# Reading a minibinder's interface with an MGMT family protein

The target is an MGMT family protein from the Patescibacteria group.

Target sequence: MRGQNFTFRVYGKVRQIPKGRVATYGQVAALLGAPRASRQVGWALNRLKPNTKVPWQRVLNREGRITIQNARATKDLQAALLRAEGVMVDFREDNYWVDLRRFQWHDQRQPAPRVEASRSSRPSSPSAS

Starting minibinder: ENLDFEDMSREEFDEIVNEAVEFVRSYDGSEEEGMSRVRNVLYGFWSEKDAELVVERVRRRLQ

Modelled complex:
Amino acid sequence: MRGQNFTFRVYGKVRQIPKGRVATYGQVAALLGAPRASRQVGWALNRLKPNTKVPWQRVLNREGRITIQNARATKDLQAALLRAEGVMVDFREDNYWVDLRRFQWHDQRQPAPRVEASRSSRPSSPSAS
Amino acid sequence: ENLDFEDMSREEFDEIVNEAVEFVRSYDGSEEEGMSRVRNVLYGFWSEKDAELVVERVRRRLQ
Repeated sequence: MRGQNFTFRVYGKVRQIPKGRVATYGQVAALLGAPRASRQVGWALNRLKPNTKVPWQRVLNREGRITIQNARATKDLQAALLRAEGVMVDFREDNYWVDLRRFQWHDQRQPAPRVEASRSSRPSSPSAS
Repeated sequence: ENLDFEDMSREEFDEIVNEAVEFVRSYDGSEEEGMSRVRNVLYGFWSEKDAELVVERVRRRLQ
């Protein structure tokens, strides 16, 4: 199995996400037949150059949260790109959020169980409790 | 896939560290920029506290 092949498949799949819709890392991995490869989708997208035409802004974590660390301008950029596409991006509690029930790619009258889990793929809330 | 960090085996932890090290070493940019990209990936799956345990190990491996 070649890592280049998977990376190019990620880019091709992400190009299929319609303007105004979003997908999760896990969703992209599953659509490629590799449902356990969510991190590899993340690695692939983080190799993209700034001038890329691959719509990386349309890929979010399973909570619909923009999670780019230490790059407020980059979080602002992703949020701005999504808003320009007609995606509603809420800012609350110092984070940007997209309602996956409304904007996730596919006809989503009944999203999978993660609707209730949009509160966390894992508490990206502080684990320190 | 989103694994609970506390349920992660040592083998899985080491695999993730190796993935991130390889990413940084092959990243077309500065090492610091590469590490920022590693954080972008890991923060999507785990809390910042848990992700930073991986980041710390990656830094040691890159020295």

All structures and outcomes here come from model predictions, and none has been measured in an experiment.

## 1. F5K and R39E

The binder's Phe5, in a loop, and Arg39, in helix 2, make no lasting contact with the target. What happens when they become lysine and glutamate?

Result: The candidate is far less likely to bind, by the model, and has no reliable placement on the target. Contacts do not explain this, and neither mutation can be blamed alone. The starting design remains the baseline, the best design so far.

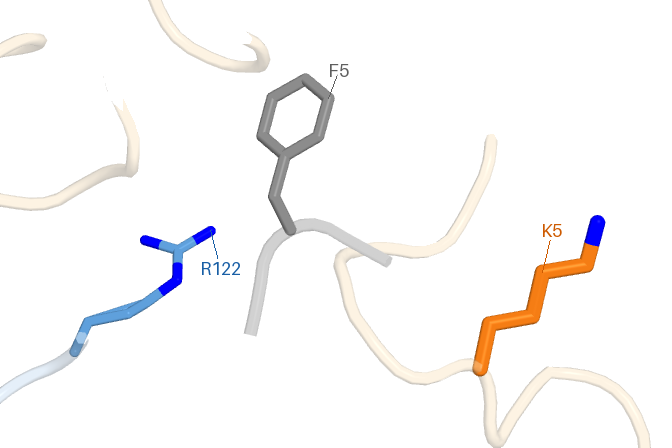
F5K overlaid on the baseline's pose near target Arg122, with the old side chain gray, the new one orange and target residues blue. Each close-up shows one of several predicted models, with close polar atoms joined by dashes; the text follows the consensus of the predictions, so the two can differ.

## 2. R39F

Can the binder's Arg39, with no regular partner on the target, give way to an aromatic ring?

Result: Predicted affinity is lower. The phenylalanine only grazes target Asn70, although binder Glu15 gains a salt bridge to target Arg39. The contacts offer no clear reason for the decline, and the mutation is dropped.

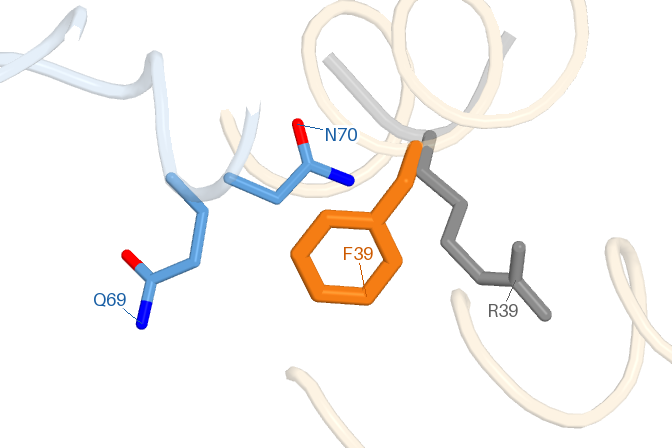
R39F beside target Gln69 and Asn70.

## 3. N2E

Binder Asn2, in the opening loop, rests against target Arg62. How does a negative charge fare here?

Result: Predicted affinity is about the same, and the baseline stays. Glu2 keeps no lasting contact, while binder Glu15 pairs with target Arg39. The contact with Arg62 appears dispensable.

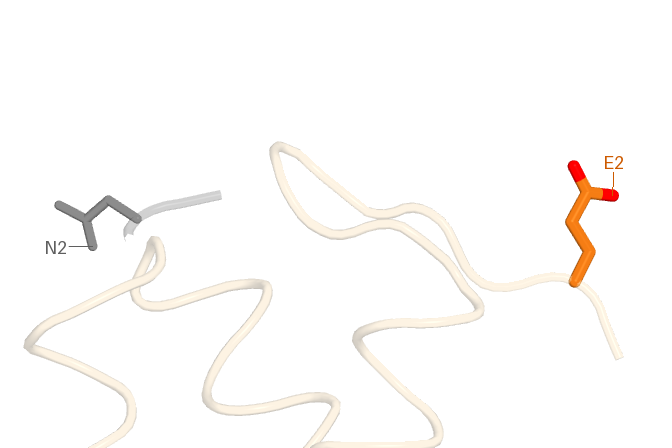
N2E with the old binder overlaid on the new pose, and no target residue near enough to draw.

## 4. E19Q

Glu19, in binder helix 1, forms a salt bridge with target Arg39, hydrogen bonds to Gln40 and Trp43, and lies against the Trp43 ring. Can a neutral amide do the same job?

Result: The candidate underperforms badly in silico, and the model cannot place it with confidence. Glutamine keeps the shape but loses the charge and turns an acceptor into a donor, which probably disrupts this polar network. Glu19 stays.

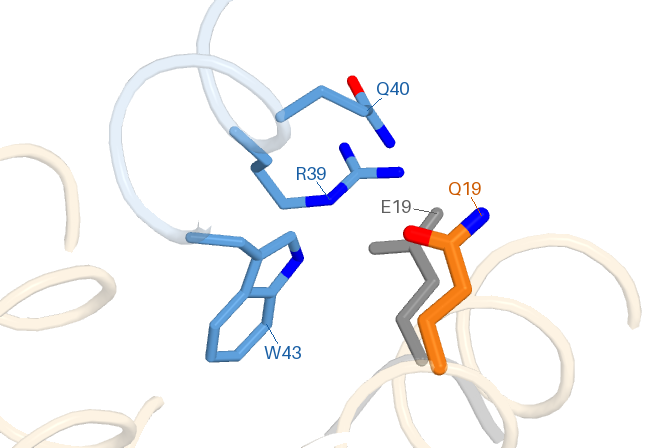
E19Q overlaid on the baseline's pose, with target Arg39, Gln40 and Trp43.

## 5. W46Y

Binder Trp46, in the loop after helix 2, just brushes target Arg39. What does tyrosine do in its place?

Result: This candidate is predicted to bind more tightly and becomes the baseline. Tyr46 both lies against target Arg39 and hydrogen bonds to it, plausibly because the smaller ring brings a hydroxyl within reach. Binder Glu12 and Glu15 add salt bridges to that arginine, and binder Asn40 bonds to the backbone of target Asn70.

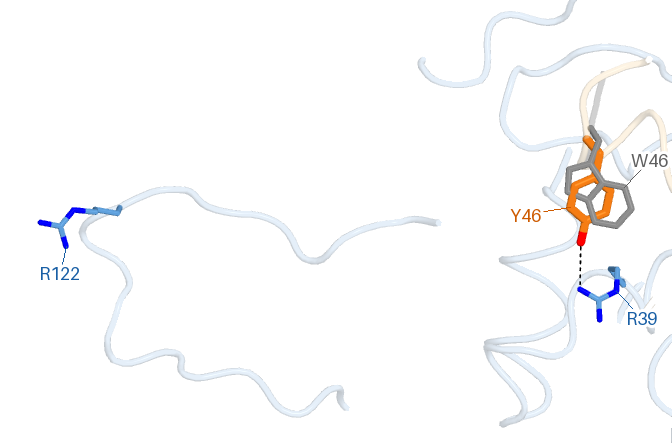
W46Y with target Arg39 and Arg122.

## 6. V41P

Val41, in binder helix 2, nestles against target Gly42, Trp43 and Asn46. How does proline fare in this spot?

Result: Binding is far less likely, by the model, and no dependable pose emerges. Proline lacks the backbone NH a helix needs and may distort this central segment. Valine is kept.

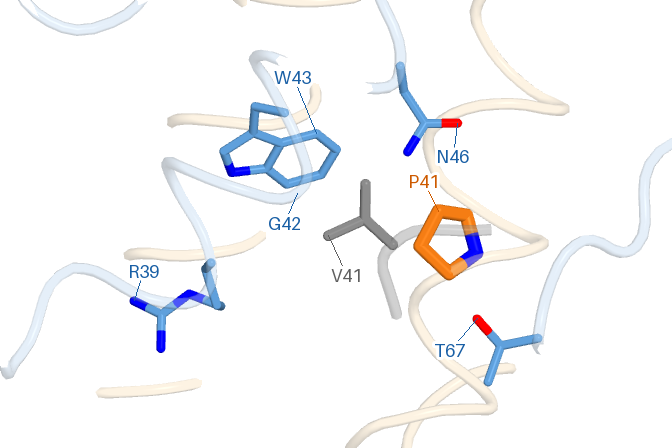
V41P overlaid on the baseline's pose, with target Arg39, Gly42, Trp43, Asn46 and Thr67.

## 7. F23M and S26Q

In binder helix 1, Phe23 covers target Trp43, Asn46 and Arg47, while Ser26 hydrogen bonds to Arg47 through both side chain and backbone. What follows from methionine and glutamine here?

Result: Predicted affinity is much lower, and the binder's placement becomes uncertain. Losing the flat ring, lengthening the polar side chain, or both could be responsible. Neither mutation is kept.

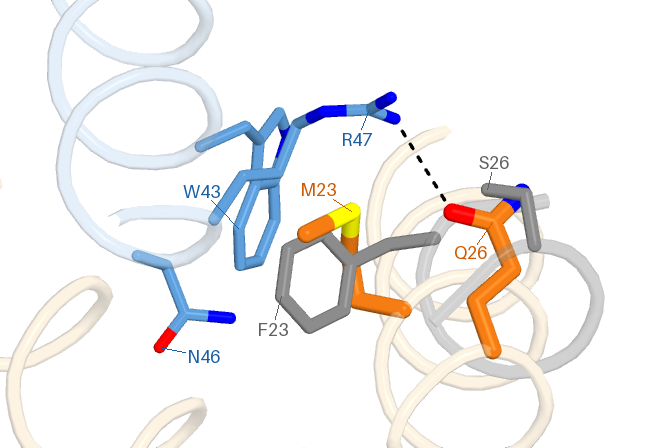
F23M and S26Q with target Trp43, Asn46 and Arg47.

## 8. Y43K and Y46G

Binder Tyr43, in helix 2, leans on target Gln69, and binder Tyr46 holds target Arg39. What if they become lysine and glycine?

Result: The pair underperforms by a wide margin in silico and is discarded. Lys43 only skims target Arg65 and Gln69, and Gly46 has no lasting contact. Binder Asn40 also lets go of target Ile68 and Asn70. Both rings may help seat the binder, but their effects cannot be separated here.

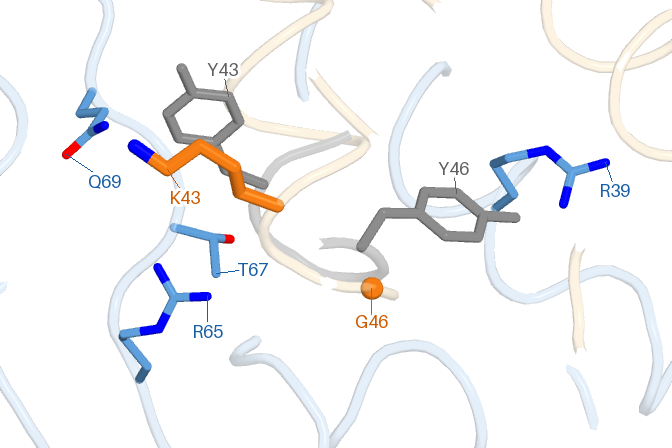
Y43K and Y46G with target Arg39, Arg65, Thr67 and Gln69.

## 9. I16V and N40T

Binder Ile16, in helix 1, touches target Arg39. Binder Asn40, in helix 2, contacts target Ile68 and hydrogen bonds to Asn46 and the backbone of Gln69 and Asn70. How do two smaller side chains compare?

Result: Predicted affinity is higher, and both mutations join the baseline. Val16 still touches target Arg39. Thr40 keeps the Ile68 contact and backbone bonds, and now rests against Asn46 without bonding to it. Binder Arg37 gains a bond to the backbone of target Leu48, and binder Arg39 reaches target Gln69. The helices may settle more snugly, though neither mutation can take the credit alone.

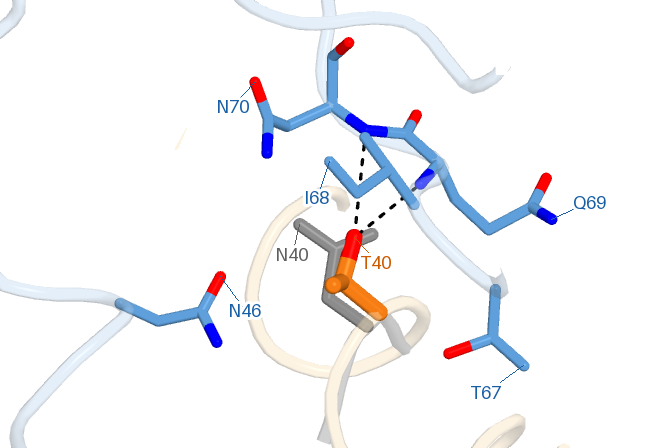
N40T with target Asn46, Thr67, Ile68, Gln69 and Asn70.

## 10. Y43Q

Binder Tyr43 lies against target Gln69, and its backbone hydrogen bonds to target Arg65. Can glutamine stand in?

Result: The candidate is predicted to bind more weakly, so tyrosine stays. The backbone bond survives, but target Gln69 loses contact with both this position and binder Arg39. Binder Arg37 releases target Leu48, and binder Thr40 leaves target Asn46. The broad tyrosine ring probably steadies this edge of the interface.

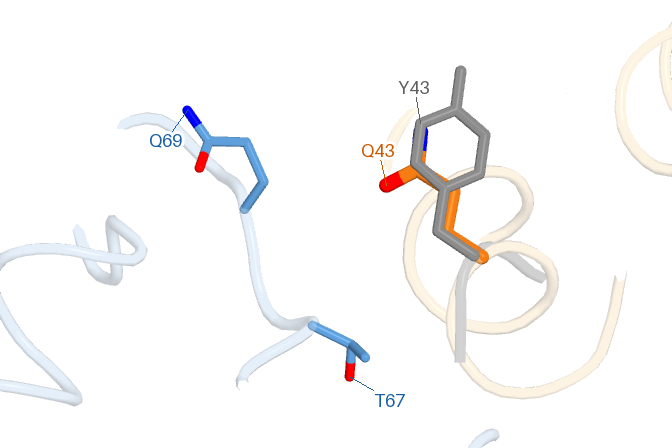
Y43Q with target Thr67 and Gln69.

## 11. R37G

Arg37, in binder helix 2, bonds to the backbone of target Asn46 and Leu48, touches Asn46 and Asn70, and sits near the like-charged Arg72. What does removing its side chain do?

Result: The candidate performs about the same in silico, and the baseline is unchanged. Gly37 makes only glancing contact with target Trp43 and Asn46. Relief of charge repulsion may offset the lost bonds, or those bonds may be worth little.

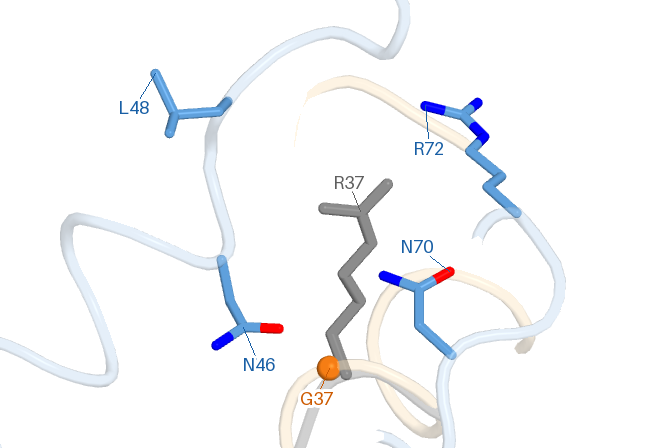
R37G with target Asn46, Leu48, Asn70 and Arg72.

## 12. A20Y

Ala20, in binder helix 1, sits against target Trp43. What comes of putting an aromatic ring there?

Result: The model finds binding far less likely and settles on no trustworthy pose. Tyrosine probably crowds a space suited to a methyl group. Alanine remains.

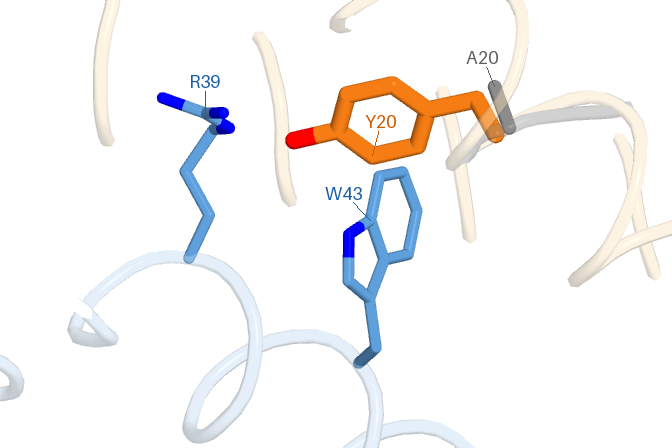
A20Y overlaid on the baseline's pose, with target Arg39 and Trp43.

## 13. F23A and R39K

Binder Phe23 spans target Trp43, Asn46 and Arg47, and binder Arg39 now touches target Gln69. How do alanine and lysine compare?

Result: This candidate is predicted to bind much more weakly and is set aside. Ala23 reaches only target Trp43, and Lys39 has no regular partner. Binder Leu42 gains contact with target Trp43, but binder Ser26 loses target Arg47 and binder Ser36 loses target Asn70. The missing ring is a plausible cause, though the lysine may contribute.

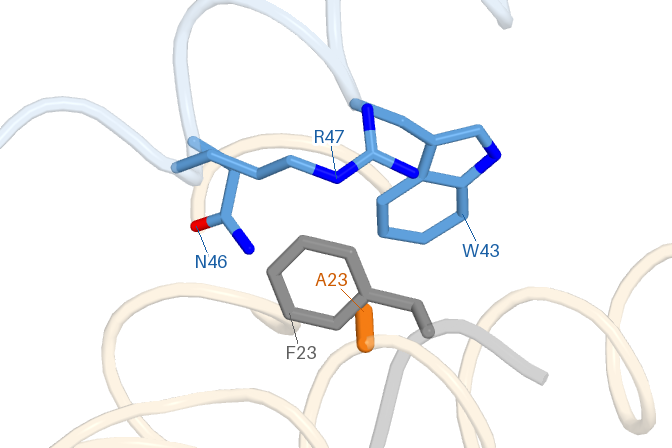
F23A with target Trp43, Asn46 and Arg47.

## 14. E19S

Binder Glu19 links target Arg39, Gln40 and Trp43. Can serine's hydroxyl take over?

Result: Predicted affinity is far lower, and glutamate is retained. Ser19 touches target Trp43 but makes no salt bridge or hydrogen bonds to the target. Backbone bonds from binder Ser26 to target Arg47 and binder Gly44 to target Asn61 also vanish. Together with E19Q, this suggests the carboxylate itself matters.

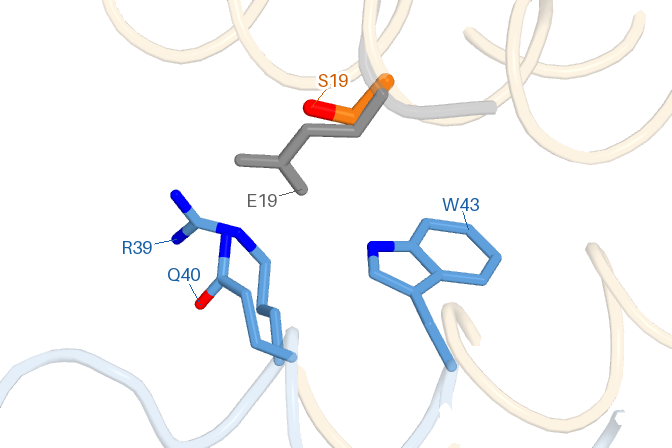
E19S with target Arg39, Gln40 and Trp43.

## 15. Y43H and F45A

In binder helix 2, Tyr43 contacts target Gln69 and Arg65, while Phe45 fits against target Tyr25, Ser38 and Arg39. What happens with histidine and alanine?

Result: The candidate strongly underperforms in silico and is not kept. His43 still meets target Gln69 but loses the bond to Arg65, and Ala45 has no lasting contact. The backbone bonds of binder Ser26 and Gly44 disappear again. Emptying the space Phe45 filled is a likely cost, but it is not tested alone.

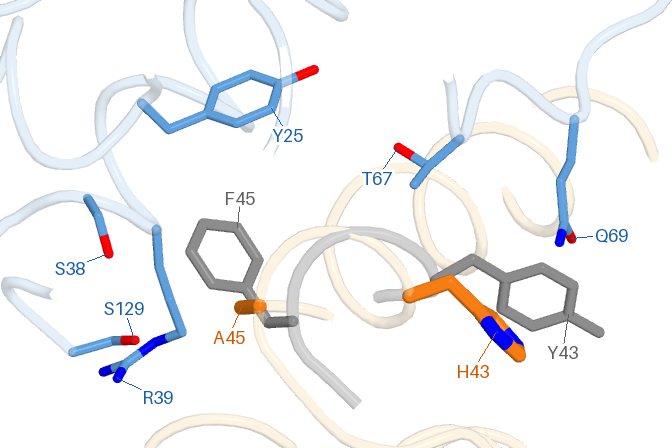
Y43H and F45A with target Tyr25, Ser38, Arg39, Thr67, Gln69 and Ser129.

## 16. G44A

Gly44, in binder helix 2, hydrogen bonds through its backbone to target Asn61. What does adding a methyl group change?

Result: The candidate outperforms the baseline in silico and replaces it. Ala44 keeps the bond and gains contact with target Tyr25 and Thr67, although binder Arg37 leaves target Asn70. The methyl probably fills a small hollow, and alanine also favors a helix more than glycine does.

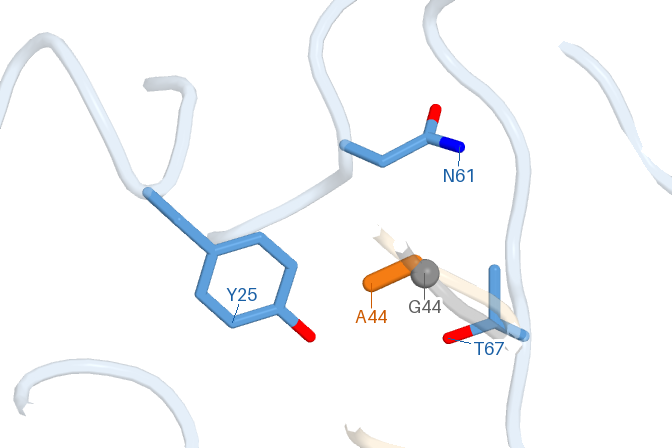
G44A with target Tyr25, Asn61 and Thr67.

## 17. R37D and V41E

Binder Arg37 touches target Asn46 and bonds to its backbone, while binder Val41 meets target Gly42, Trp43 and Asn46. How do two acidic residues fare?

Result: Predicted affinity is much lower, with no credible placement, so the baseline stands. Burying a charge at position 41 is the likelier problem, since position 37 tolerated glycine, but aspartate could also do harm.

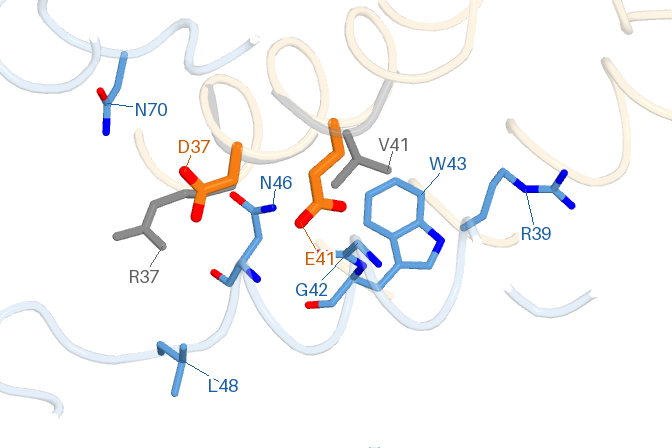
V41E and R37D overlaid on the baseline's pose, with target Arg39, Gly42, Trp43, Asn46, Leu48 and Asn70.

## What the predictions favor

The best design is candidate 16, which carries W46Y, I16V, N40T and G44A. It is predicted to bind far more tightly than the starting design, with a confidently modelled interface.

Final minibinder: ENLDFEDMSREEFDEVVNEAVEFVRSYDGSEEEGMSRVRTVLYAFYSEKDAELVVERVRRRLQ

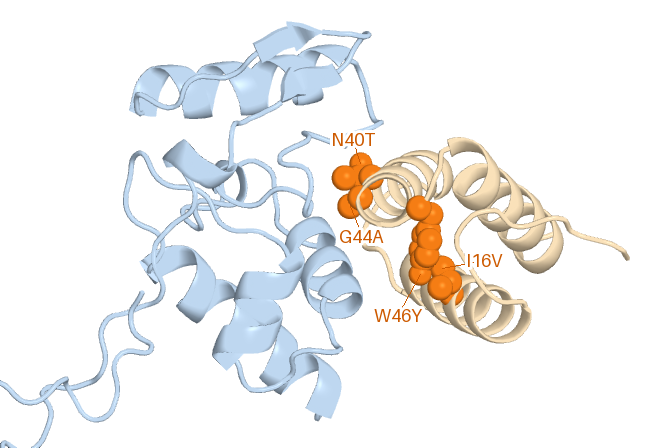
The final complex, with the target pale blue, the binder pale orange and side chains that differ from the start as orange spheres.

The predictions favor surrounding target Arg39 with acids and rings. Binder Glu19 appears essential, Glu12 and Glu15 add salt bridges, Phe45 lies alongside, and tyrosine suits position 46 better than tryptophan.

Around target Trp43, they favor a close nonpolar fit from binder Ala20, Val38 and Val41, with the ring of Phe23, though Phe23 was only changed in pairs. At the edge, binder Ser26 bonds to target Arg47, and binder Asp28 pairs with target Lys49.

Toward target Tyr25 and the loop from Asn61 to Asn70, the favored binder residues are a small Ala44, an aromatic Tyr43 and a compact, polar Thr40, the last adopted together with Val16. Binder positions 2 and 37 each tolerate the single mutation tried.

The model argues against removing the charge at binder position 19, adding bulk at 20 or placing proline at 41. Replacing binder Arg39, stripping the rings from 23, 45 or 46, and putting a charge at 41 also look risky, although most of that evidence comes from paired mutations.